User: What is the target, and where does the binder sit on it?

Model: It is an SRPBCC domain-containing protein from a Tissierellia bacterium, possibly just one domain of it. The site is mostly helical, with neighbouring loops and a little strand. All structures and binding effects here are computed, and none is measured.

User: The target sequence is: MNQVILKQFDVMSDQSLVFKYFIEEDKLREWLCYEAVTDPYVDGRYELYWEPDEDHQNSTEGCRITVFEKPYLIAFDWKGPRSLDAIMNQGDPLTHVSVMLYPLAGDRTRLILQHSGFGEGEDWQRARMFFNQAWELALQRLVKLFEK

The starting design, a 94-residue minibinder, is: RKLDSSEVSLGPVLYDFEDGEVTGIKAVVLILDFVVPLDEDDITEIKKNDDNTYTVKFRVDVEDEDGKIRTFIIELTVKKGKPTPTVEVEELDN

Folding the sequences together gives this model.
Amino acid sequence: MNQVILKQFDVMSDQSLVFKYFIEEDKLREWLCYEAVTDPYVDGRYELYWEPDEDHQNSTEGCRITVFEKPYLIAFDWKGPRSLDAIMNQGDPLTHVSVMLYPLAGDRTRLILQHSGFGEGEDWQRARMFFNQAWELALQRLVKLFEK
Amino acid sequence: RKLDSSEVSLGPVLYDFEDGEVTGIKAVVLILDFVVPLDEDDITEIKKNDDNTYTVKFRVDVEDEDGKIRTFIIELTVKKGKPTPTVEVEELDN
């Protein structure tokens, strides 16, 4: 049973700039979320918001950076949308995302994303299915930002 | 019946904007217990709004665990350059 989401994309930009798209608030708003609050260090905030909702139910509020090795590796806790709150967002434990970057020739960057910590059962299968597709689409949007 | 915000979660929406028209739409929506991928084949209507947004309407049929077909109308409102569109979902009687 595969409980891990794994994505690989090549981005037409250098890794220092690609890394900024995972940590800088204005750059995160270009491809991933409505609003972001981040602190660029281990145990810094990684709080992304997908709508101007005062309840913050569709957000990663409370999530923290777990690894910060600029410009190679960033990792953080993750939360799901409100309909998945009961399984994903209780902190026992949260799911976890890691993003590894390494350079390719021609000022290109290989991006590898791993999302792990999905549990067992039908609710977790739906969560994994949702995020597998969600990461695919979001990362394709990121890739498209650097294409002409 | 129109589903409320606790019953629907919109994932990312990928699209192109060419010559004033929205193309290449792909999305994923979590509706109740269903993970629903959407693409251009599911579109029934596209409307350009006065505020430079576009409303894209989709129709999908999903099969539940009992074999019953449930039909949803999904309406996305997108704006060029904005990654977080809005969603409305209605279930039709079958």

What is your verdict on L14W with K26D: a help, a hindrance, or neither?

Model: A large predicted hindrance. In the start, binder Leu14 rests against target Gln140, Arg141 and Lys144, and binder Lys26 against Leu137. Trp14 instead lies on Leu137, Ala138 and Arg141 and hydrogen-bonds to the Leu32 backbone, while Asp26 forms a salt bridge with Arg141. These contacts come with a shifted pose, and neither mutation can be blamed alone.

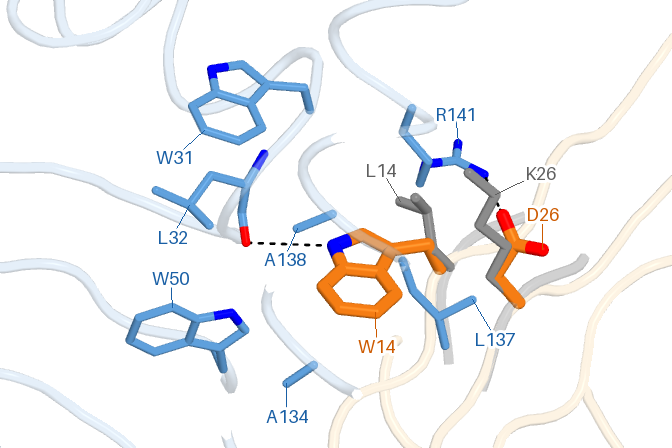
L14W and K26D near target Leu32, Leu137 and Arg141, with the old binder laid onto the new pose, old side chains gray, new ones orange and target residues blue. Each close-up shows one of several predicted models, with close polar atoms joined by dashes; the text counts only contacts that most of the models share.

User: Is the variant with V28A and E65Q worse at binding than the current lead?

Model: Yes, it is predicted to be far worse, with no reliable pose. Binder Val28 nestles among target Phe130, Gln133, Ala134 and Leu137, so alanine may leave a hydrophobic gap. E65Q removes a negative charge near target Glu122, which should ease repulsion, but the mutations are not tested separately.

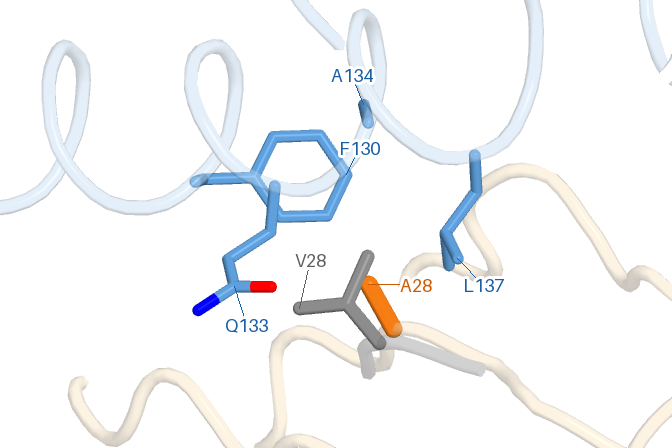
V28A with target Phe130, Gln133, Ala134 and Leu137.

User: Does K26R do anything to binding?

Model: Not really, it is predicted to be neutral. Like lysine, the binder's arginine is long and positive and leans on target Leu137. It adds a hydrogen bond to Gln140 without evident benefit, so the start remains the current lead.

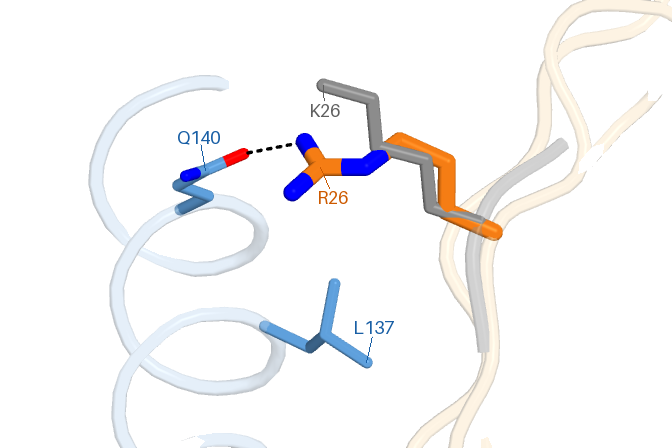
K26R with target Leu137 and Gln140.

User: Would V35I help, hinder, or neither?

Model: It hinders the modelled binding greatly. Valine and isoleucine at this binder strand position both meet target Arg126, Met129 and Phe130, so the contacts do not explain the drop. The space may be too snug for an extra carbon.

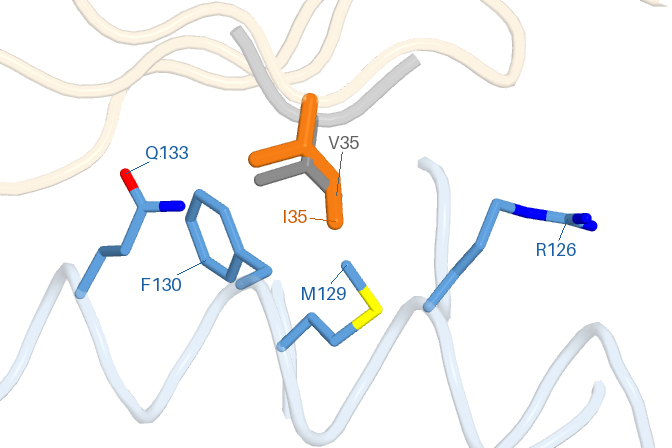
V35I with target Arg126, Met129, Phe130 and Gln133.

User: Does the L10V variant bind worse than the current lead?

Model: No, it is predicted to bind better and becomes the current lead. Either side chain only grazes target Phe130, but neighbours adjust. Binder Ser9 gains a hydrogen bond to target Asn58, and the binder's Gly81 backbone gains one to Arg141. Binder Pro12 trades Ala134 and Leu137 for Leu32, and binder Leu14 leaves Lys144. Valine suits strands, so it may help indirectly by reseating this one.

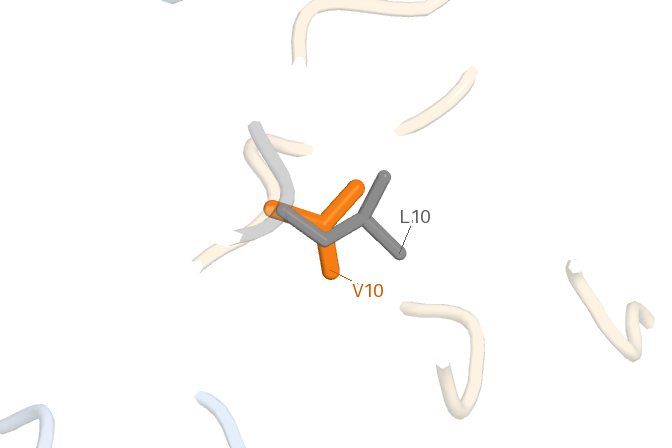
L10V, with no target residue close enough to draw.

User: Does K82Q affect binding at all?

Model: Not really, the prediction is about the same. In this binder loop, lysine just brushes target Arg141, and glutamine brushes Arg141 and Tyr34. Binder Pro83 picks up target Cys33, while binder Ser9 loses its bond to Asn58. The side chain seems peripheral, and Lys82 stays.

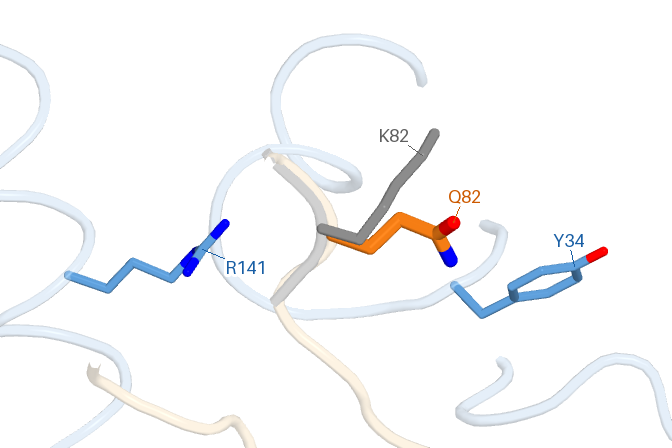
K82Q with target Tyr34 and Arg141.

User: How would you judge K26L?

Model: As a large hindrance to predicted binding. Leucine keeps the contact with target Leu137, though binder Ser9 loses its bond to Asn58. That bond also vanishes harmlessly with K82Q, so it is a poor explanation. Since arginine is tolerated here, and leucine and the aspartate-containing design are not, length or positive charge may matter.

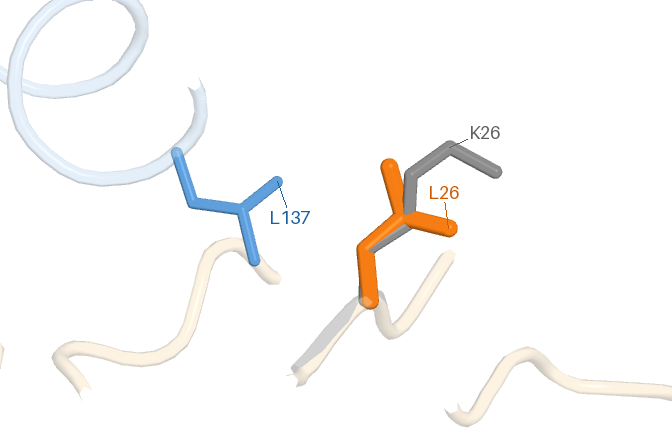
K26L with target Leu137.

User: Is the design with P37F and K79E worse than the current lead?

Model: No, its computed binding is better, and both mutations carry forward. Binder Pro37 has no lasting target contact, whereas Phe37 lies against Gln133. Phenylalanine offers a broad surface and fits a strand more readily than proline. Binder position 79 makes no consistent contact either way, but its charge reversal could contribute, so credit belongs to the pair.

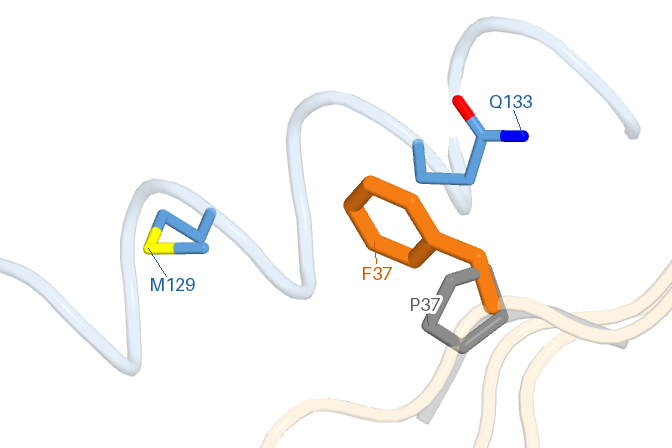
P37F with target Met129 and Gln133.

User: Do D33S and F37M together change binding?

Model: Yes, they are predicted to weaken it sharply. Binder Ser33 keeps aspartate's packing and backbone hydrogen bond with target Arg126, and binder Met37 still touches Gln133. The contacts leave the result unexplained, though losing a negative charge beside arginine or swapping a rigid ring for a flexible chain could be costly.

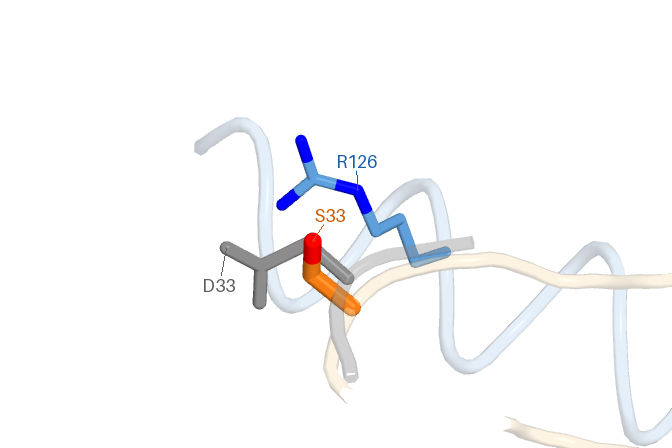
D33S with target Arg126.

User: Is V13A a help, a hindrance, or neither?

Model: Neither, by the prediction. This binder loop residue hardly reaches target Arg141 as valine or alanine, so its side chain probably contributes little. The current lead keeps Val13.

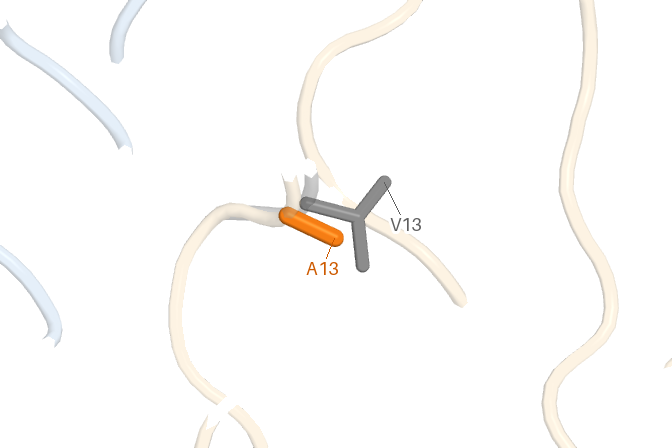
V13A, with no target residue near enough to show.

User: Does the T84Y variant bind less well than the current lead?

Model: Yes, it is predicted to be worse. Binder Thr84 touches target Cys33, while tyrosine also reaches Leu32 and Trp50 and hydrogen-bonds to the latter. Meanwhile binder Pro12 moves from Leu32 to Ala134, and binder Pro83 loses Glu30. The large ring may win its contacts by displacing its neighbours.

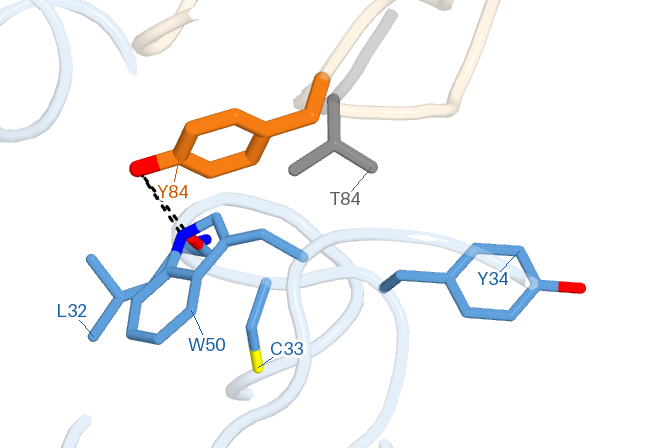
T84Y with target Leu32, Cys33, Tyr34 and Trp50.

User: Does L14T do anything to binding?

Model: Yes, it weakens the modelled binding. Binder Leu14 spans target Leu137, Gln140 and Arg141, but threonine reaches only Leu137. The shorter, more polar residue probably covers too little of this helix, including the nonpolar stems of the glutamine and arginine.

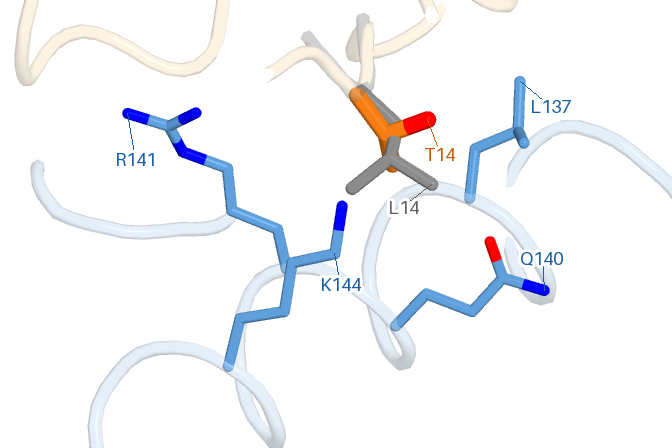
L14T with target Leu137, Gln140, Arg141 and Lys144.

User: What is the verdict on S6D?

Model: Neither help nor hindrance is predicted. Serine and aspartate in this binder loop both lie against target Arg82. The added negative charge forms no salt bridge, which may be why it brings nothing. Ser6 stays.

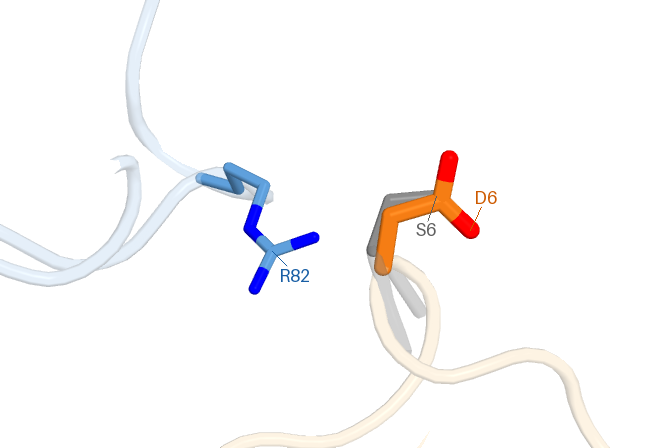
S6D with target Arg82.

User: Is the variant with L14F and A27G worse than the current lead?

Model: Yes, it is expected to bind worse. Binder Phe14 retains leucine's partners and adds target Lys144, while binder position 27 only skims Leu137 either way. Binder Pro12 swaps Leu32 for Ala134, and binder Gly81 loses its backbone bond to Arg141. The ring may crowd the site or glycine may loosen the strand, and this design cannot separate the two.

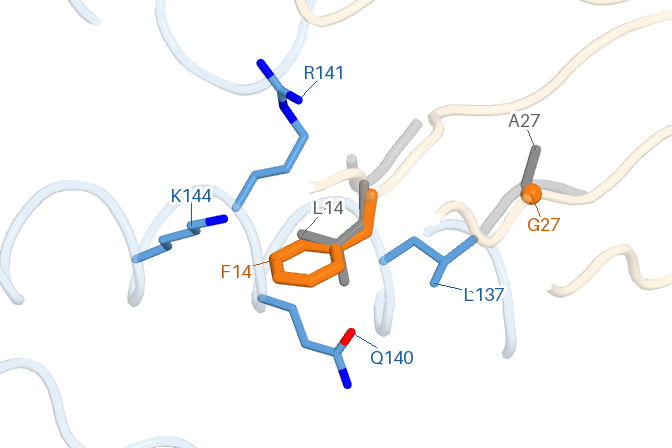
L14F and A27G with target Leu137, Gln140, Arg141 and Lys144.

User: Does Y15D make any difference to binding?

Model: Yes, it strengthens predicted binding and becomes the current lead. Binder Tyr15 makes only glancing contact with target Arg141 and Lys144. Aspartate forms a salt bridge with Arg141, and there is now a backbone hydrogen bond with Lys144. Binder Val13 and Lys82 also gain backbone bonds to Arg141. A short acidic side chain seems to suit this positive patch and may steady the arginine for its other partners.

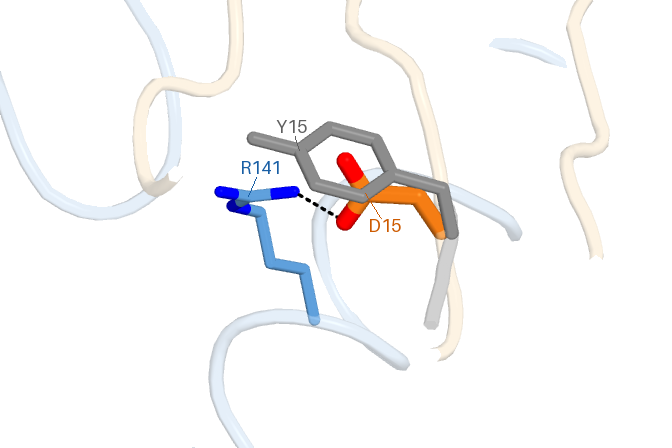
Y15D with target Arg141.

User: Where does that leave the binder?

Model: The best design overall carries L10V, Y15D, P37F and K79E. It is predicted to bind far better than the start, with a confidently modelled interface.

Its sequence is: RKLDSSEVSVGPVLDDFEDGEVTGIKAVVLILDFVVFLDEDDITEIKKNDDNTYTVKFRVDVEDEDGKIRTFIIELTVEKGKPTPTVEVEELDN

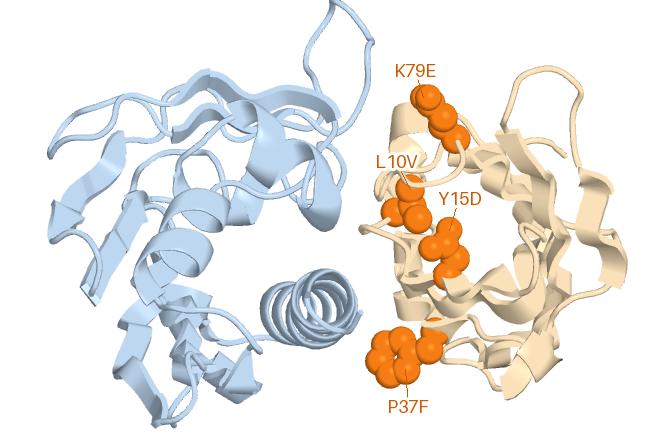
The whole final complex, with the target pale blue, the binder pale orange and side chains that differ from the start as orange spheres.

User: What does this target want from a binder?

Model: The predictions favor closely fitted hydrophobic side chains along the target helix. Binder Val28, Leu30 and Val35 gather around target Phe130, and binder Leu14 covers Leu137, Gln140 and Arg141. They also favor valine at binder position 10, a long positive residue at 26, and Phe37 against target Gln133, though that gain is seen only alongside Glu79.

Around this core, acidic residues meet the target's positive charges: binder Asp15 with Arg141, Asp16 with Lys144 and Asp33 with Arg126. Target Arg141 also bonds to the backbone of binder Val13, Gly81 and Lys82. Binder positions 6, 13 and 82 tolerate the substitutions tried.

The predictions argue against extra bulk at binder positions 35 and 84, threonine at 14 and leucine at 26. Aromatics at 14, Ala28, Ser33 and Met37 are suspect too, though each appears only with another mutation. Added contacts alone are a poor guide, and fit seems to count for more.